# Shaping a nanobody against a glutathione S-transferase N-terminal domain protein

The target is a small protein from Acidobacteriota that contains a glutathione S-transferase N-terminal domain. The site is a short helix, the loops at either end of it and the strands alongside. The binder is a nanobody, with loops CDR1, CDR2 and CDR3 mounted on a framework.

Target sequence: MANIKMYTTTWCGDCRSAKRFLRERGISYEEINIEEQEGAAEYVMSVNGGKRKVPTFEIDGRAFDLSPYDERKLRDELGLL

Starting nanobody: QVQLVESGGGLVQAGGSLRLSCTASGYTSSLEVEAWYRQAPGKERELVAAIFDDRPDNYADSVKGRFTISRDNTKNTVSLQMDSLKPEDTAVYYCNAIRRRRGSTKLHNFWGQGTQVTVSS

A model of the two together, with the target as the first chain:
Amino acid sequence: MANIKMYTTTWCGDCRSAKRFLRERGISYEEINIEEQEGAAEYVMSVNGGKRKVPTFEIDGRAFDLSPYDERKLRDELGLL
Amino acid sequence: QVQLVESGGGLVQAGGSLRLSCTASGYTSSLEVEAWYRQAPGKERELVAAIFDDRPDNYADSVKGRFTISRDNTKNTVSLQMDSLKPEDTAVYYCNAIRRRRGSTKLHNFWGQGTQVTVSS
């Protein structure tokens, strides 16, 4: 199973939607709050053209955002149909 | 320990060019990102450009087409070529490196001390 990291903030509706999707399917992930872990905000900005888009996912060295939340995009990135 | 040393800043007229350079010593990493940020007085630090080991480079919209980030892996040097400079590019420019050691889930975030770029009209 891929090692999934989700970069989030505390007040994030799109993050809640992404978490719900993963929990309903029993998919494990590590949550990284960009307001709490040093370097996390910079990582998110680096992969999003300088924008603090949350949630941002890191899977096997690839990164993408779901801001706004897009279930089809998440399914595609995880290889689910 | 990772150390970042910047050079190449200075005073230049609008329309001119500067090349910034940053030497970043490295270690084995599952994630390797080098970036340039800038901060003007009274403003938040903002991304300018980022370079990845195995992904396309990323640029702030305000610098696309004018700035080019590049890496020389043999010298562990990341450069920022800045062309068509404008007064609004005036800022302190910081080199940034993000690393993750093998087997670690924690990011290591390193910053240089910054180099001043001043663009006069």

Numbering runs sequentially along each chain and follows no antibody scheme. Every structure and binding outcome here is a computational estimate, and none has been measured. Each design makes three changes to the running best, which at first is the starting nanobody.

## The helix face and its edges

The first design changes V to S at position 33, I to N at 98 and K to N at 106. It is predicted to bind far worse. In the starting model, the binder's I98 rests against target E42 and Y43, while its V33 and K106 only graze target S46 and Q37, respectively. The variant has no reliable docked position, so its contacts are unknown. Putting polar groups in place of two hydrophobic side chains beside the helix is a plausible cause.

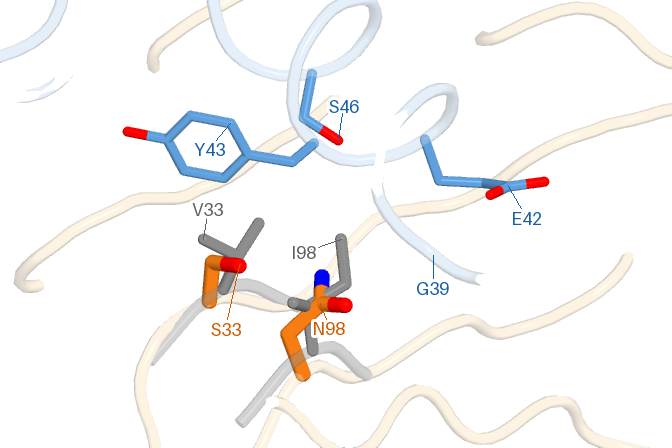
I to N at 98 and V to S at 33, overlaid on the earlier pose near target E42, Y43 and S46, with old side chains gray, new ones orange and target residues blue. The close-ups each come from a single predicted structure, whose polar contacts are dashed; a bond that most other predictions lack is treated as absent in the text.

Next come N to L at position 58, N to H at 96 and I to Y at 98, together predicted to be very damaging. The binder's N58 hydrogen bonds to the backbone of target S46, V47 and G49, where the helix ends. Leucine's side chain cannot do that. Tyrosine may also crowd the space that I98 fills, whereas binder N96 only brushes target E42. With no convincing complex to inspect, these remain inferences.

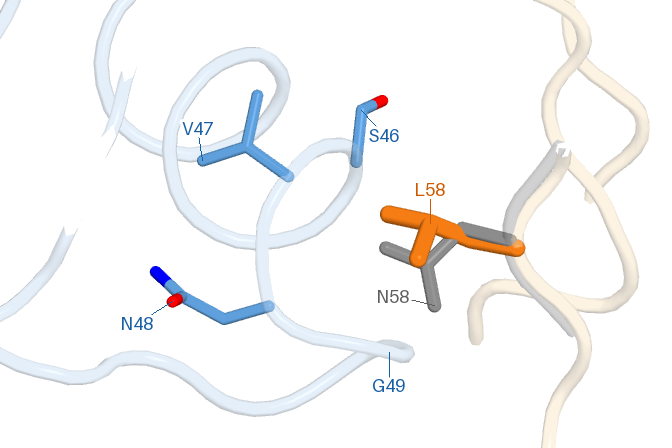
N to L at 58, overlaid on the earlier pose beside target S46, V47, N48 and G49.

Changing A to G at position 50, Y to N at 59 and L to I at 107 is predicted to make binding much worse. The binder's A50 sits against target S46, its Y59 grazes G49, and its L107 lies on Y7 and Y43. Glycine removes a methyl group, and isoleucine branches closer to the backbone than leucine. Either could spoil a snug fit, but the model cannot place this variant with confidence.

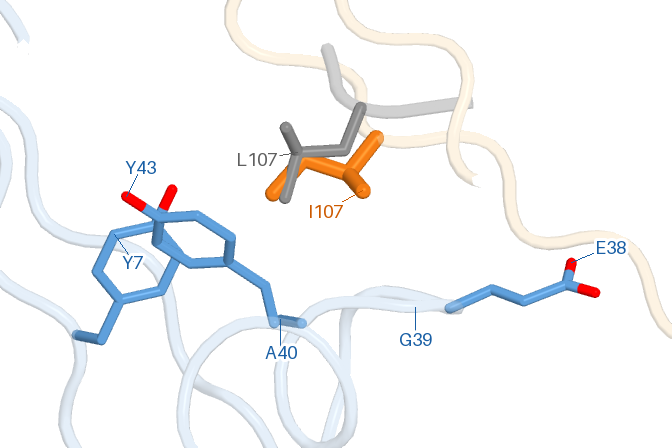
L to I at 107, with target Y7, G39, A40 and Y43.

The combination of I to L at position 98, K to R at 106 and H to K at 108 is predicted to bind better. Binder L98 keeps the packing against target E42 and Y43, and R106 still just reaches target Q37. The new K108 grazes target E38, where positive charge may suit the acidic surroundings. Binder N109 gains a backbone hydrogen bond to E38 and packs against E42, while binder Y37 loses its bond to the E42 backbone. No single change can take the credit, and all three carry forward in the new running best.

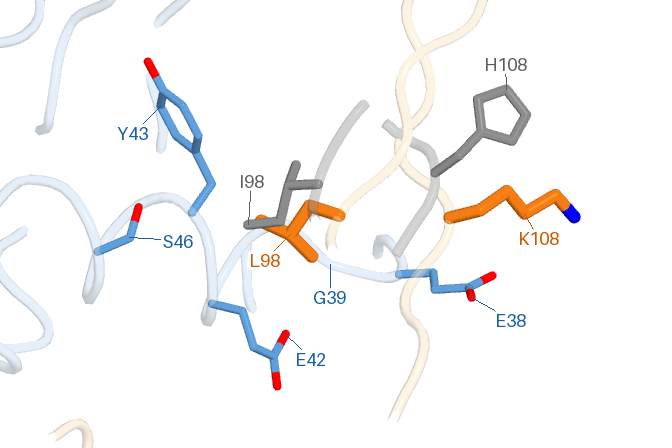
I to L at 98 and H to K at 108, with target E38, G39, E42 and Y43.

## The CDR loops around the helix

Changing D to S at position 53, R to N at 101 and S to T at 104 is predicted to be helpful. None of these binder positions holds a steady contact with the target before or after, so the contacts do not explain the gain. This design becomes the running best.

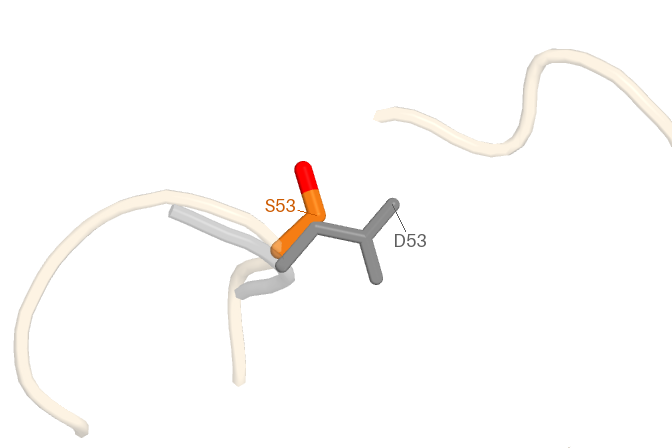
D to S at 53, with no target residue near enough to be drawn.

With V to G at position 33, N to L at 58 and L to H at 98, the nanobody is predicted to bind far worse. In the running best, binder V33 and L98 both lean on target Y43, and binder N58 bonds to the backbone of S46 and V47. The changes remove one hydrophobic side chain, make another polar and take away the amide. No dependable binding position emerges.

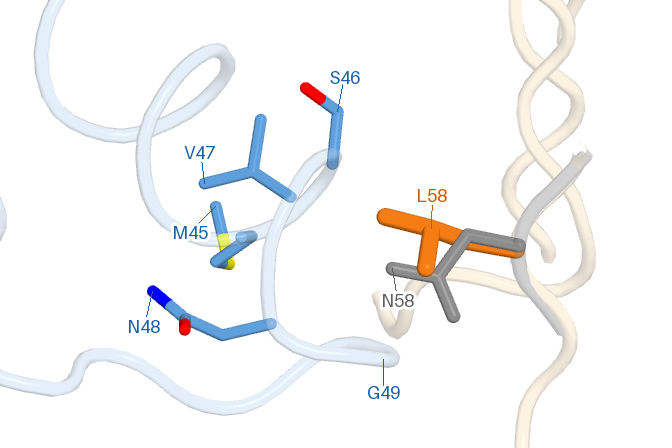
N to L at 58, superimposed on the earlier pose near target S46, V47 and G49.

Another design takes V to P at position 33, N to V at 58 and L to S at 107, and is predicted to be severely damaging. Its placement is too uncertain to read. Valine cannot supply the amide's hydrogen bonds, and serine is probably too small and polar to cover target G39 and Y43 as binder L107 does. Proline may also distort the strand leaving CDR1.

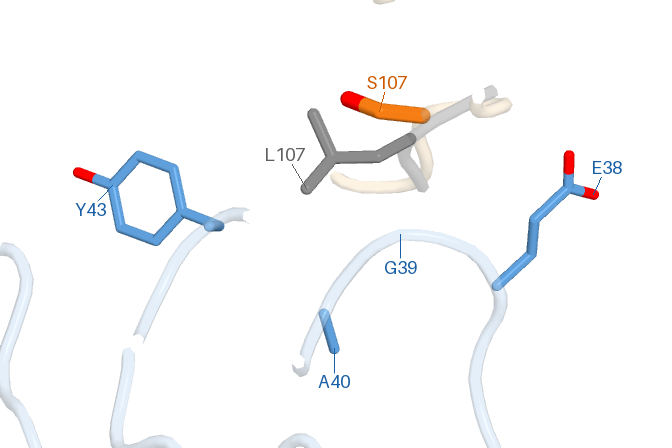
L to S at 107, overlaid on the earlier pose with target G39, A40 and Y43.

## CDR3 and the loop before the helix

Changing E to A at position 32, T to G at 105 and N to T at 109 is predicted to be harmless, with binding about level. Alanine removes a binder negative charge from near target E58. Glycine gives up packing on target K5 and E30 and a hydrogen bond to E30, leaving a slight touch on K5. Binder T109 keeps the backbone bond and packing with target E38 but loses G39 and E42. Either these contacts matter little or relief from repulsion offsets their loss. The running best stays.

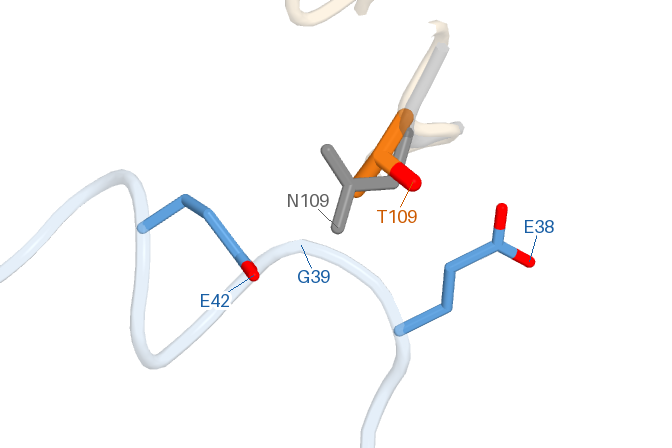
N to T at 109, with target E38, G39 and E42.

Three tyrosines arrive together: A to Y at position 50, R to Y at 106 and N to Y at 109. The result is predicted to bind much worse. Binder A50 is already against target S46, and binder N109 nestles among E38, G39 and E42, so large rings may not fit. Position 106 loses a positive charge at the rim, near target Q37. The model finds no trustworthy arrangement to show which matters.

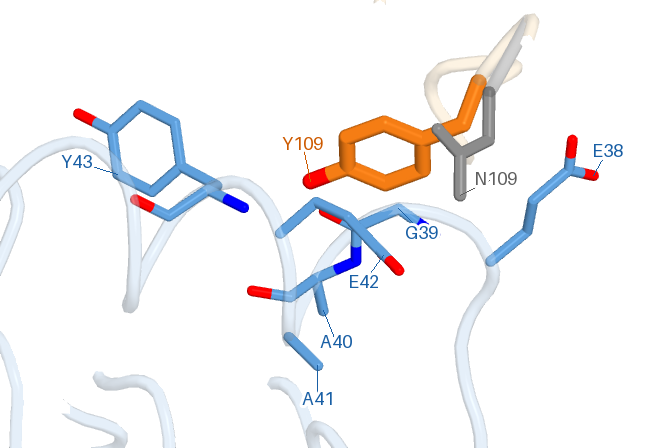
N to Y at 109, laid onto the earlier pose beside target E38, G39 and E42.

## CDR2 and the strands beside the helix

Changing R to G at position 55, Y to K at 59 and T to L at 105 is predicted to be harmful. The binder loses R55's hydrogen bond to the backbone of target G61. Its L105 still packs on target K5 and E30 but cannot hydrogen bond to E30, and its K59 grazes G49 as the tyrosine did. Elsewhere, binder L47 comes off target S46 and binder N58 loses its bond to V47, suggesting a looser hold on the helix end.

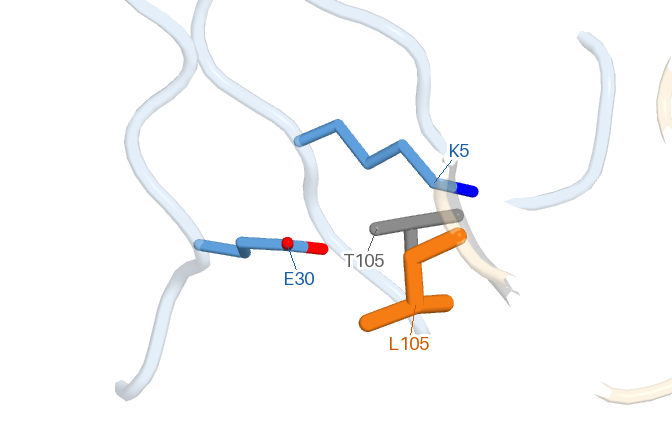
T to L at 105, with target K5 and E30.

When R to G at position 55 comes with N to E at 101 and T to G at 105, the set is predicted to be tolerated, with little difference in binding. The bond to target G61 disappears again, binder G105 only skims target K5, and position 101 stays out of contact. Binder F52 gains packing on target Y43. The R55 bond therefore looks dispensable, which points toward K59 or L105 as the previous design's problem. The running best is unchanged.

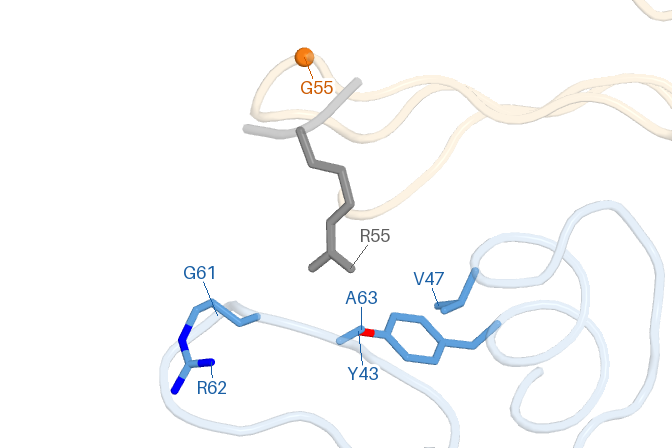
R to G at 55, with target G61, R62 and A63.

The design with R to I at position 55, Y to F at 59 and R to K at 100 is predicted to bind far worse. Binder I55 has no steady contact, F59 still brushes target G49, and binder E32 is no longer close to target E58. Binder K100 loses arginine's salt bridge to E58 yet remains near the like charge of target K5. Lysine is shorter and lacks arginine's broad hydrogen-bonding head, so it may suffer the repulsion without the compensation.

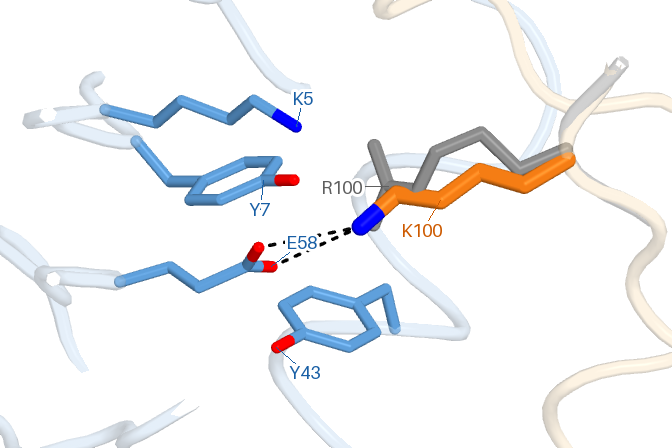
R to K at 100, with target K5, Y7, Y43 and E58.

## Both ends of the helix

Pairing Y to F at position 59 with L to F at 107 and N to H at 109 is predicted to be strongly damaging. Binder F107 adds target Y7 and A40 to G39 and Y43, so touching more residues is no guarantee of a better fit. Binder H109 keeps target E38 but loses G39 and E42, much as the tolerated threonine did. Binder F59 still grazes target G49, while binder L47 loses it. Since F59 also appears in the previous design, its missing hydroxyl is a suspect alongside the bulk of F107.

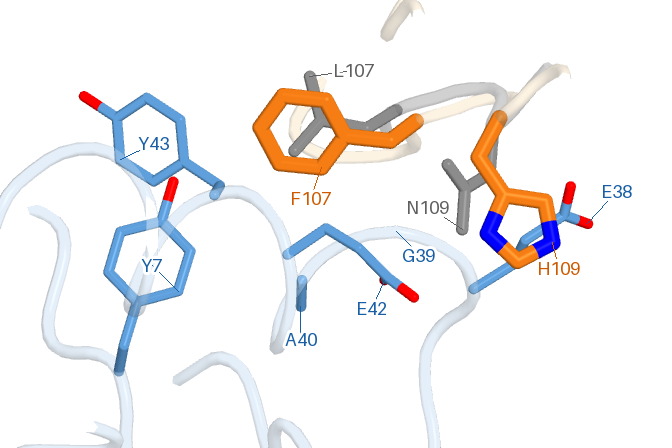
L to F at 107 and N to H at 109, with target Y7, E38, G39, A40, E42 and Y43.

Changing V to D at position 33, N to D at 58 and R to N at 100 is predicted to make binding far worse. No credible docking results. The changes put a charge where the binder meets target Y43 and remove the arginine that pairs with target E58. Aspartate at 58 resembles asparagine in shape, but cannot donate hydrogen bonds to the carbonyl oxygens typically exposed at a helix end.

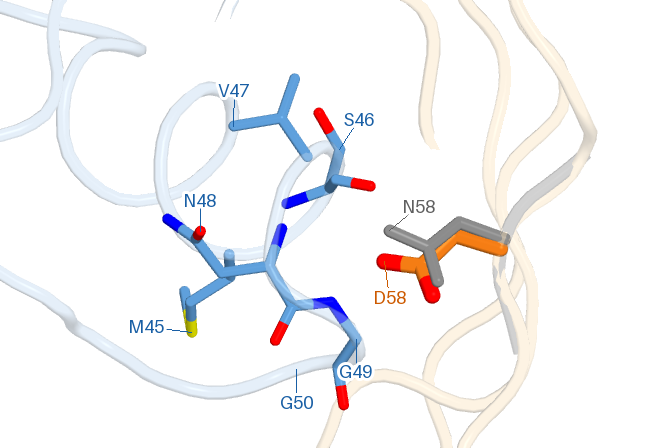
N to D at 58, overlaid on the earlier pose near target S46, V47 and G49.

## The loop tips and the strand edge

Changing D to S at position 54, P to I at 56 and G to I at 103 is predicted to be advantageous. None of these binder positions touches the target steadily, before or after. Nearby, binder T105 trades its packing on target K5 and E30, and its bond to E30, for a hydrogen bond to K5. Altered loop shape or reduced negative charge could contribute, but the contacts offer no clear explanation. This design takes over as the running best.

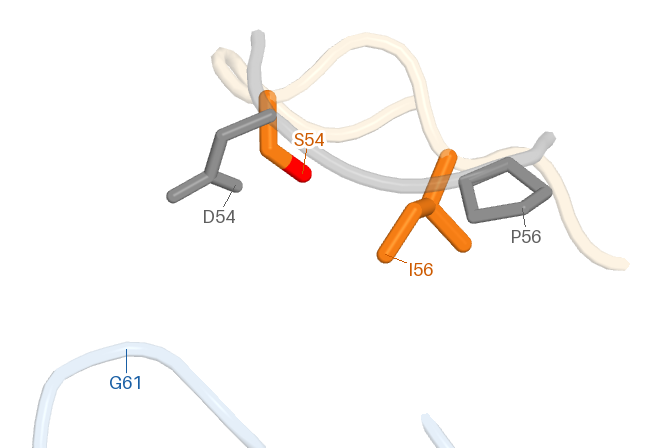
D to S at 54 and P to I at 56, with target G61.

A design with N to K at position 58, R to Y at 100 and T to I at 105 is predicted to bind much worse. Binder Y100 hydrogen bonds to target Y7 and E58 and packs on Y43 and E58, while binder R102 takes over the salt bridge. Binder I105 swaps the bond to target K5 for packing on K5, E30 and I32 and a backbone bond to Q37. However, binder K58 only brushes target S46 and V47, binder V33 leaves Y43, and binder N109 stops packing on E38. The new contacts apparently cannot make up for a weaker grip on the helix.

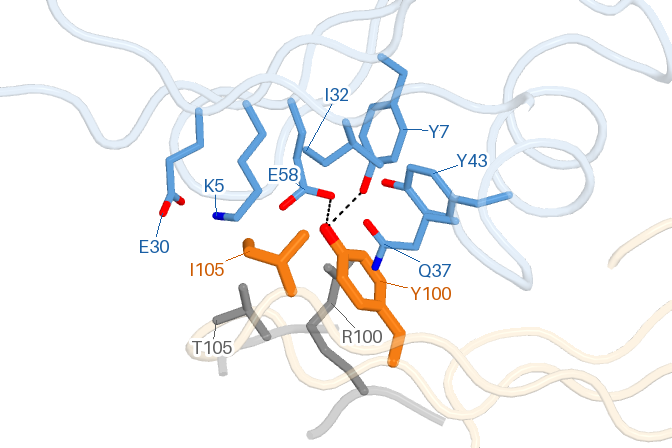
R to Y at 100 and T to I at 105, with target K5, Y7, E30, I32, Q37, Y43 and E58.

## What this target wants

The overall best is the design that introduces S54, I56 and I103. It also inherits L98, R106 and K108, along with S53, N101 and T104. It is predicted to bind far better than the starting nanobody, with a confidently modelled interface.

Its sequence: QVQLVESGGGLVQAGGSLRLSCTASGYTSSLEVEAWYRQAPGKERELVAAIFSSRIDNYADSVKGRFTISRDNTKNTVSLQMDSLKPEDTAVYYCNALRRNRITTRLKNFWGQGTQVTVSS

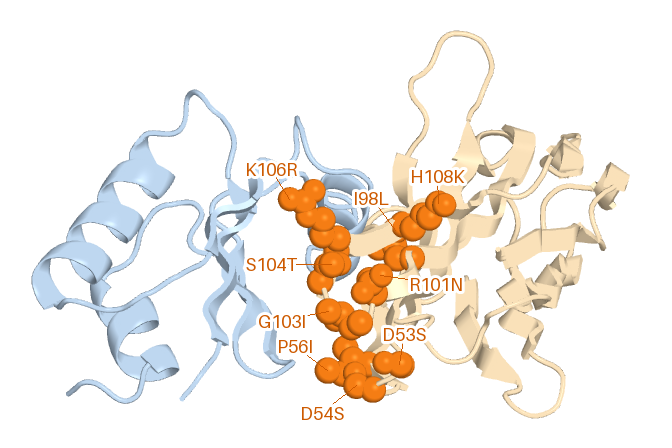
The whole final complex, with the target pale blue, the binder pale orange and side chains that differ from the start as orange spheres.

The predictions favor hydrophobic cover for the helix. Binder V33, F52, L98 and L107 surround target Y43, and a small A50 sits against S46. The framework joins in, with binder Y37 and L47 on target M45, W111 on E42, and D61 in a salt bridge with K51.

They also favor specific polar partners: binder N58 for the backbone of target S46 and V47, and binder R100 for target E58. Every design that replaces either, or Y59, is predicted to bind worse, although always with other changes present. Small residues appear to suit binder positions 105 and 109, with threonine or glycine at the former and asparagine or threonine at the latter.

The models argue against polar replacements at binder positions 33, 98 and 107, and against aromatic rings at 50, 98, 107 and 109. What they favor is preserving the fit around the helix while varying the surrounding CDR2 and CDR3 positions, where most of the retained changes lie.